The target is a putative bacterial alcohol dehydrogenase.

Target sequence: MNNFNLHTPTRILFGKGAIAGLREQIPHDARVLITYGGGSVKKTGVLDQVLDALKGMDVLEFGGIEPNPAYETLMNAVKLVREQKVTFLLAVGGGSVLDGTKFIAAAANYPENIDPWHILQTGGKEIKSAIPMGCVLTLPATGSESNAGAVISRKTTGDKQAFHSAHVQPVFAVLDPVYTYTLPPRQVANGVVDAFVHTVEQYVTKRLMPKFRTVSQKAFC

Starting minibinder sequence: SNDEEEEEEDKAFHYQTVLKLAQILSVASVLLEKFAEEMGDTTNLKEFEELVEQFFEAAKDPNDPEEFARVNYKIAALLKRAVKEYKEWEDNQ

The predicted pose of the binder on its target:
Amino acid sequence: MNNFNLHTPTRILFGKGAIAGLREQIPHDARVLITYGGGSVKKTGVLDQVLDALKGMDVLEFGGIEPNPAYETLMNAVKLVREQKVTFLLAVGGGSVLDGTKFIAAAANYPENIDPWHILQTGGKEIKSAIPMGCVLTLPATGSESNAGAVISRKTTGDKQAFHSAHVQPVFAVLDPVYTYTLPPRQVANGVVDAFVHTVEQYVTKRLMPKFRTVSQKAFC
Amino acid sequence: SNDEEEEEEDKAFHYQTVLKLAQILSVASVLLEKFAEEMGDTTNLKEFEELVEQFFEAAKDPNDPEEFARVNYKIAALLKRAVKEYKEWEDNQ
Repeated sequence: MNNFNLHTPTRILFGKGAIAGLREQIPHDARVLITYGGGSVKKTGVLDQVLDALKGMDVLEFGGIEPNPAYETLMNAVKLVREQKVTFLLAVGGGSVLDGTKFIAAAANYPENIDPWHILQTGGKEIKSAIPMGCVLTLPATGSESNAGAVISRKTTGDKQAFHSAHVQPVFAVLDPVYTYTLPPRQVANGVVDAFVHTVEQYVTKRLMPKFRTVSQKAFC
Repeated sequence: SNDEEEEEEDKAFHYQTVLKLAQILSVASVLLEKFAEEMGDTTNLKEFEELVEQFFEAAKDPNDPEEFARVNYKIAALLKRAVKEYKEWEDNQ
């Protein structure tokens, strides 16, 4: 199967060995922070492949982002980003790592005299800039890698809130099927078909079904 | 205007859908490779590879959702058929 490099707002690098194109997507002079979750990206060898693709670049690591990414954990990464003058973020994992990394990107550029939880309290509307970021996706995502939204938990208060900003939209996503070769075919086959069909039906419903506008609901223009 | 906001939302939704479908296609490619290897038959895998090319070509134009949908319905039909054939083959081993 051929590899594809689709230029959309988030560039898609798709196919076997697509990780080889990773270095070209990152500024040569960047100091990169690689973010990840638990141990799975190390056990599967994905992190080693990322490090090899970035060989010779200035690279740091931050692991331990939780499945429900926690503000308290992410603030440790924000401190690291500021102290080390990180200029690019690379999320390696699934949607939780990606959401956490979007928060890090915004918070690291947020005014230092403001608690970065304010980002969530304002729904991201006060974000003025963010550290640019990309991702290497190891799990099917919910579309977080191509959108500008994220959901963050605060363990000390139990709050779970979302924010959205164009500033945190990833500039690229690497989708390499090699990360999925351990999947048991019969066990996952129906789920793959169902996910594909469901996603296509949602698209058709939103893009191709008649849209209604009524004068009685609100003014247009 | 509201029309301009709807067009921006439609384009954003298109690109979100493209990426979500591409991730599923990544997994599906592994399934079809494994099916072809086990069954000794590459027919569905080769058709899938051709349709993935059409997917990425159609994905380029957010203003033609009918063509994008058409390509993805072909992929859905192939995936359903490939999974059914694999399970029937496996049940007869």

Every structure and binding outcome described here is computed, not measured.

Problem. The starting design is the first reference. Its S26, in helix 1, touches target F14, and its N72, in helix 3, touches target F196 and V200. What do S26A and N72L do together?

Solution. Predicted binding is essentially unchanged, so neither is kept. A26 adds target P177, but L72 leaves F196, and binder L21 loses target V200. The gains and losses may offset each other.

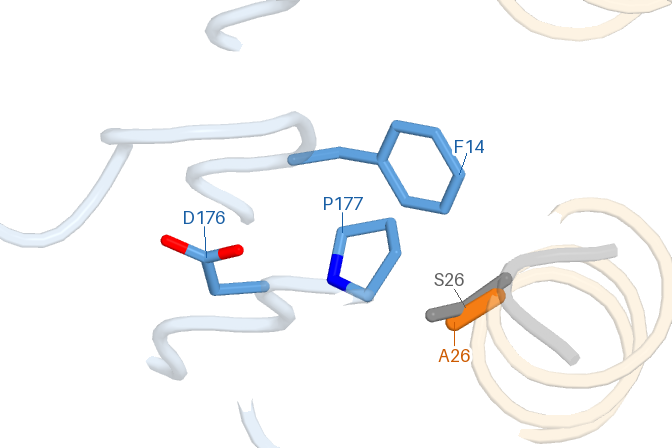
S26A, with the old side chain in gray, the new one in orange, and target F14, D176 and P177 in blue. Each close-up shows one of several predicted models, with close polar atoms joined by dashes; only those that persist from model to model count as bonds in the text.

Problem. Binder V30, in helix 1, rests against target P177, T180 and Y181. How does V30K fare?

Solution. The variant scores about level with the reference, which stays. K30 hydrogen-bonds to the target backbone at V178 and T180, perhaps only making up for the lost valine packing.

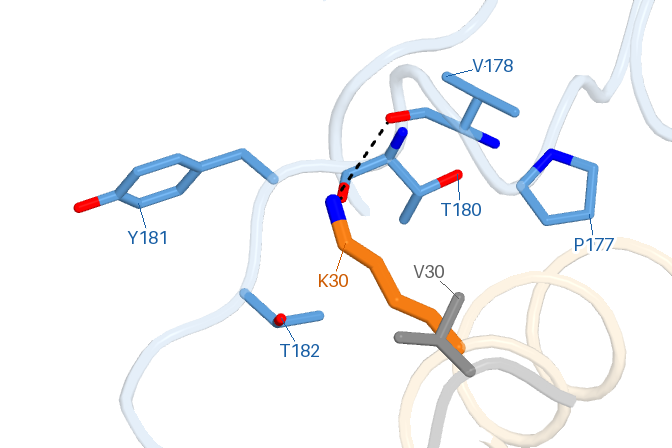
V30K beside target P177, V178, T180, Y181 and T182.

Problem. In binder helix 3, Y73 lies against target V200 and V204, while K87 touches target R186 and hydrogen-bonds to N190. What follows from Y73R with K87D?

Solution. Predicted binding hardly moves, and both are dropped. R73 only grazes the valines, while D87 trades the hydrogen bond for a salt bridge to R186. The new charge pair may compensate for poorer packing.

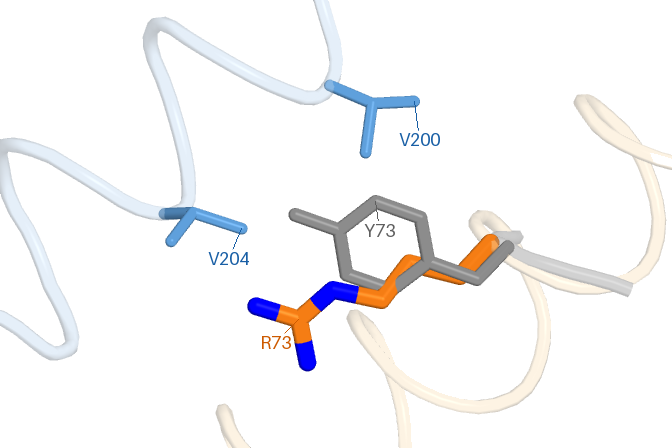
Y73R with target V200 and V204.

Problem. Binder L21, in helix 1, contacts target F196, T199 and V200. What if L21Y accompanies K87D, which replaces the lysine beside target R186 and N190?

Solution. The pair is computed to be neutral and is not adopted. Y21 keeps the leucine's partners, and D87 again pairs with R186. There seems to be room for a ring at position 21, without evident benefit.

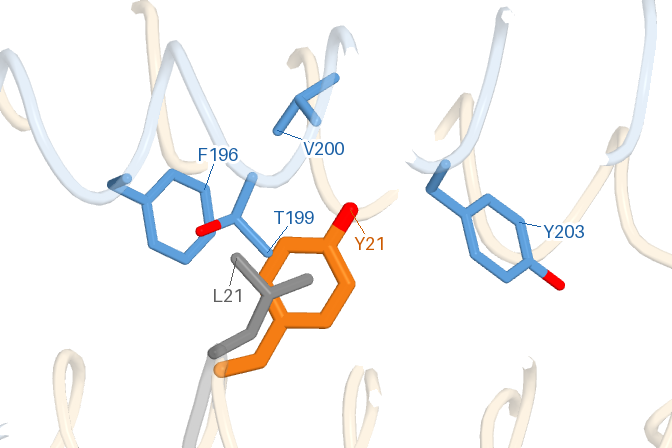
L21Y among target F196, T199, V200 and Y203.

Problem. Binder F48, in helix 2, touches target M1, and binder F68, in helix 3, touches target Y203. What is the effect of F48Y with F68N?

Solution. Predicted binding stays about the same, so the reference stands. Each new side chain retains its predecessor's partner, which may explain why the added polarity is tolerated.

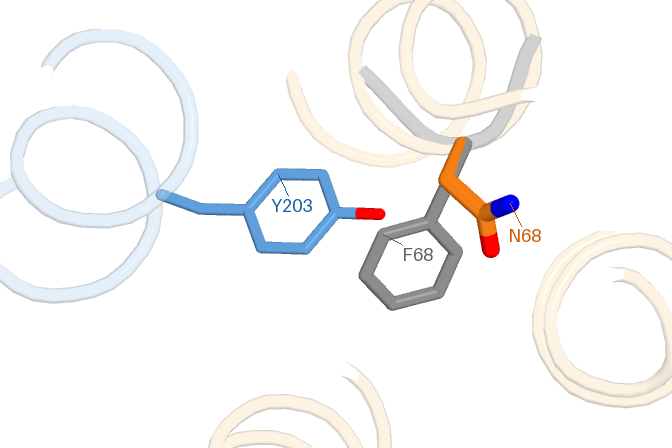
F68N next to target Y203.

Problem. Binder E49, in helix 2, touches target M1 and hydrogen-bonds to its backbone. Binder K80, in helix 3, scarcely reaches target V193 and V197. How do E49I and K80L compare?

Solution. By the score, the variant roughly ties the reference and is set aside. I49 still touches M1 but cannot make the side-chain hydrogen bond, while L80 settles against V193. Extra nonpolar contact may balance the lost bond.

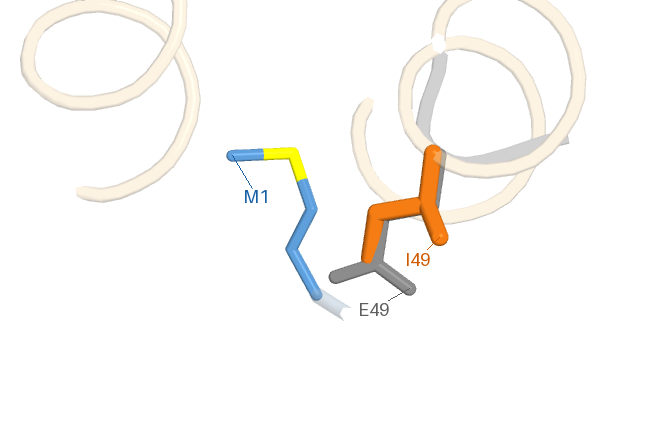
E49I beside target M1.

Problem. In binder helix 1, D10 touches target R207, while Q23 contacts target L137, P140 and L175 and hydrogen-bonds to the A141 backbone. What do D10R and Q23I do?

Solution. Predicted binding is about unchanged, and neither is retained. R10 puts a positive charge near R207, while I23 loses the hydrogen bond and adds target E145. The contacts do not show why these apparent drawbacks carry no net cost.

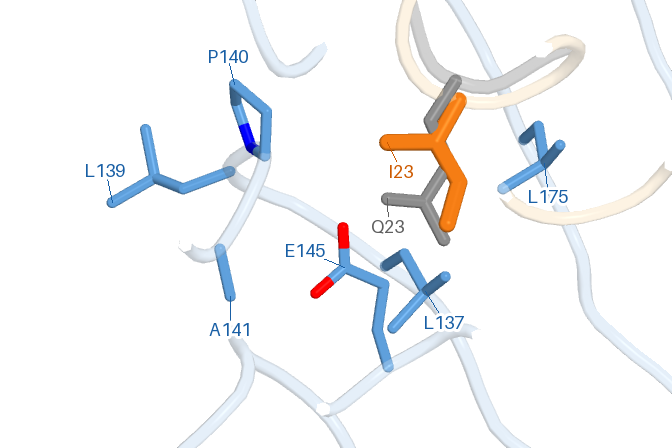
Q23I among target L137, L139, P140, A141, E145 and L175.

Problem. Binder S29, in helix 1, touches target M1. What does S29T change?

Solution. It is predicted to improve binding, and the variant becomes the reference. T29 keeps M1 and reaches target P177, while binder V52 gains target F14. Threonine's extra methyl group probably fills space against these nonpolar side chains without sacrificing the hydroxyl.

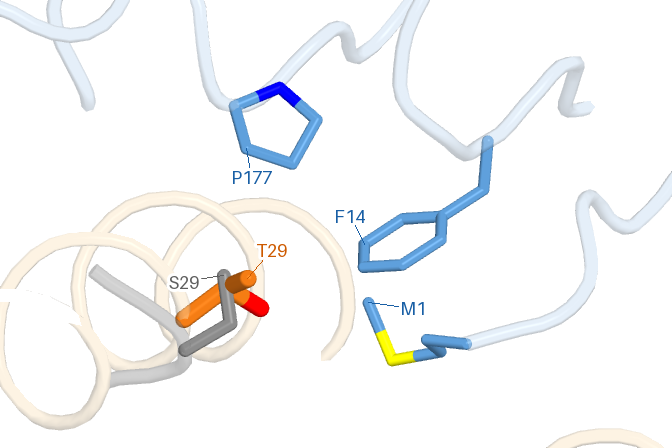
S29T with target M1, F14 and P177.

Problem. Binder L25, in helix 1, lies against target F14 and F196. How does L25Y fare?

Solution. Predicted binding is weaker, so L25 stays. Y25 touches both rings, but binder V52 loses F14. A bulkier side chain with a polar tip may fit this hydrophobic site poorly and disturb its neighbors.

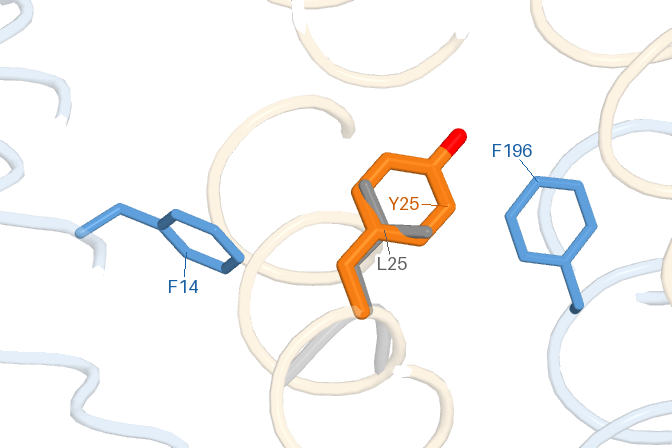
L25Y with target F14 and F196.

Problem. In binder helix 1, F13 contacts target Y203, K206 and R207, while S26 now only skims target F14, L175, D176, P177 and T180. What comes of F13W with S26V?

Solution. The variant is superior by the score, and both mutations enter the reference. W13 adds target Q202, and V26 sits firmly against F14, L175 and T180. Both larger side chains plausibly fill spare room, though their contributions cannot be separated.

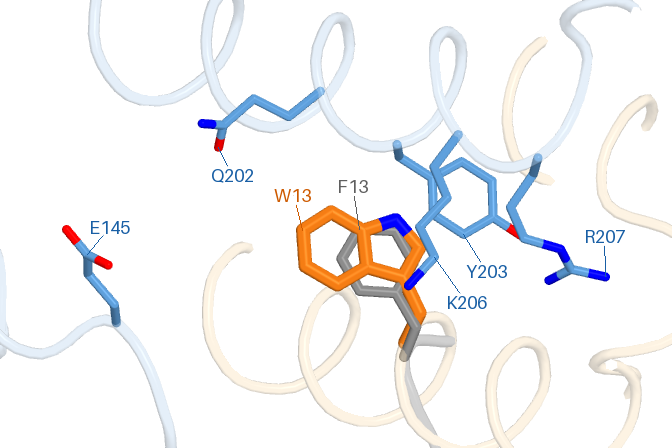
F13W among target E145, Q202, Y203, K206 and R207.

Problem. In binder helix 1, H14 leans on target Y203 and hydrogen-bonds to it, and E33 now forms a salt bridge with target K16. What happens with H14K and E33S?

Solution. Predicted binding is greatly reduced, and both are rejected. Neither new residue holds a stable contact with the target. Flexible lysine probably cannot replace the histidine ring, and serine is short and uncharged. Either loss, or both, could be responsible.

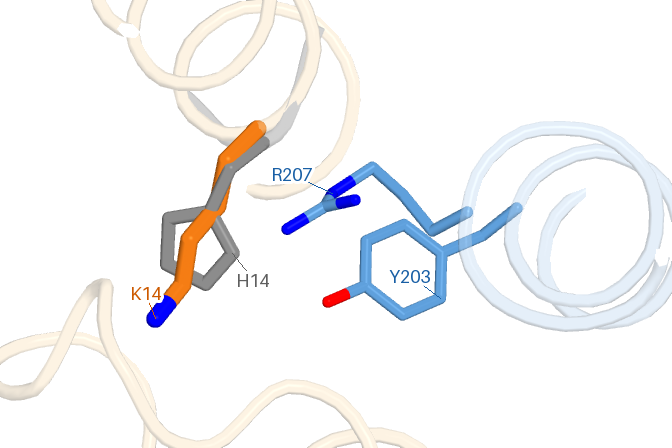
H14K with target Y203 and R207.

Problem. Binder Q23 now contacts target L137 and L175 and hydrogen-bonds to the A141 backbone. Binder E53, in helix 2, touches target F4. What do Q23E and E53A yield?

Solution. Predicted binding is stronger, making this variant the reference. E23 keeps L137 and L175 without the hydrogen bond, A53 keeps F4, and binder F48 regains contact with target M1. Alanine may suit the F4 ring better than a charged group does, but the contacts give no clear explanation, and neither mutation is tested alone.

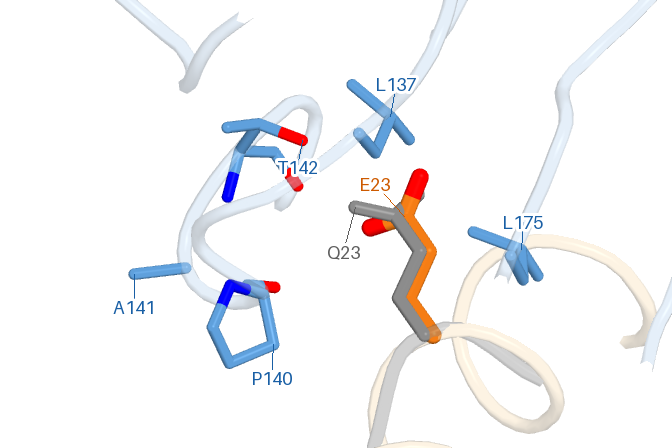
Q23E among target L137, P140, A141, T142 and L175.

Problem. Binder E90, near the end of helix 3, forms a salt bridge with target R186. What is the effect of E90A?

Solution. Predicted binding is much the same, and E90 remains. A90 hardly reaches R186, and binder K87 stops packing against it. The bridge may be dispensable because binder D91 also pairs with that arginine.

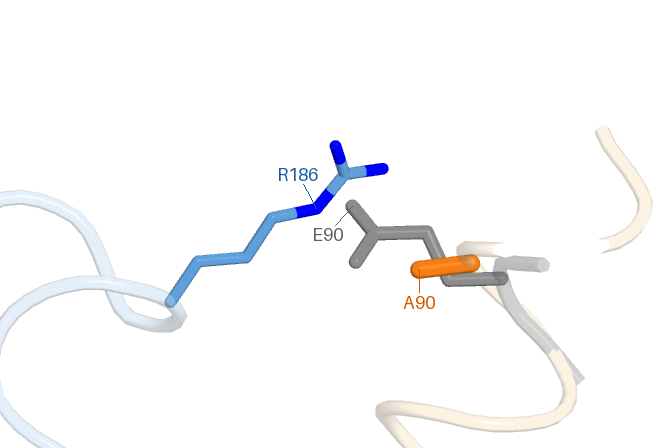
E90A beside target R186.

Problem. Binder F48, in helix 2, rests on target M1. What does F48E do?

Solution. It is predicted to impair binding severely and is discarded. E48 finds no lasting partner, and binder L19, V26 and T29 lose target T10, D176 and P177, respectively. Since tyrosine is tolerated here in an earlier variant, the methionine likely favors an aromatic face over a carboxylate.

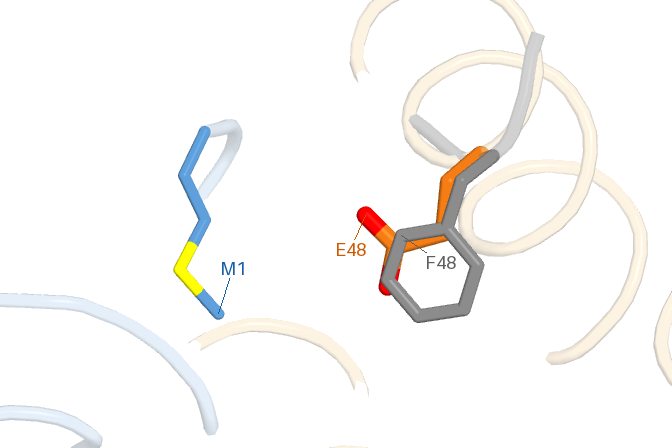
F48E with target M1.

Problem. Binder F56, in helix 2, nestles among target F4, L6, I12 and F14, while binder K87 touches target R186 and hydrogen-bonds to N190. How do F56I and K87E fare?

Solution. The pair is computed to be highly unfavorable, so the reference holds. I56 retains only F4, whereas E87 preserves the lysine's contacts. Because the K87D variants are neutral, losing the ring at position 56 is the likelier cause, although no variant isolates it.

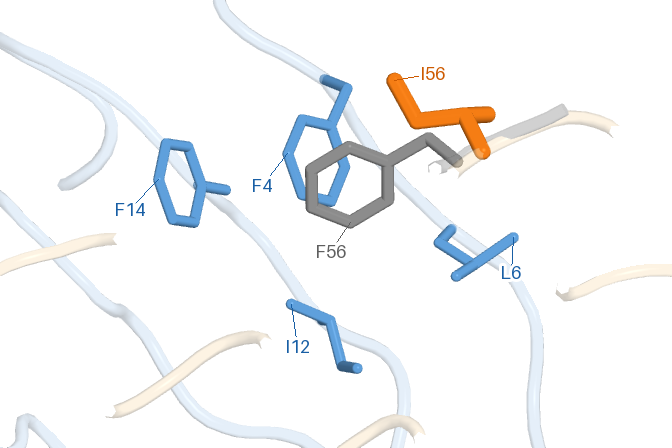
F56I with target F4, L6, I12 and F14.

The best design overall carries F13W, Q23E, S26V, S29T and E53A. Its predicted binding is far stronger than that of the starting design, and its interface is modelled with confidence.

Final sequence: SNDEEEEEEDKAWHYQTVLKLAEILVVATVLLEKFAEEMGDTTNLKEFEELVAQFFEAAKDPNDPEEFARVNYKIAALLKRAVKEYKEWEDNQ

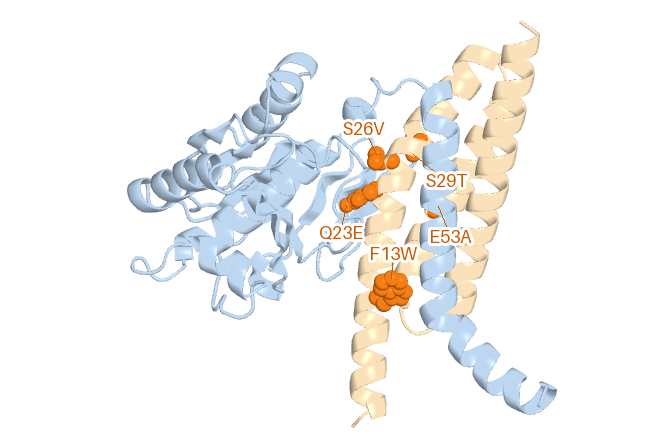
The final complex, with the target in pale blue, the binder in pale orange, and side chains that differ from the start as orange spheres.

The predictions favor a binder that covers this target's hydrophobic surface closely. Binder L21, I24 and L25 in helix 1 join I75, A76 and L79 in helix 3 around target F196. Helix 2 covers the target's N-terminal residues, where the models prefer an aromatic ring at binder position 48 and probably at 56. Modest added bulk is favored along helix 1: threonine at 29, and tryptophan at 13 together with valine at 26. Glutamate at 23 and alanine at 53 are likewise favored as a pair.

Among polar contacts, the predictions support keeping binder H14 against target Y203 together with binder E33 against target K16, while binder positions 10, 87 and 90 appear more forgiving. They argue against tyrosine at binder position 25, glutamate at 48 and, most likely, a smaller aliphatic side chain at 56. A new hydrogen bond or salt bridge does not by itself ensure stronger predicted binding.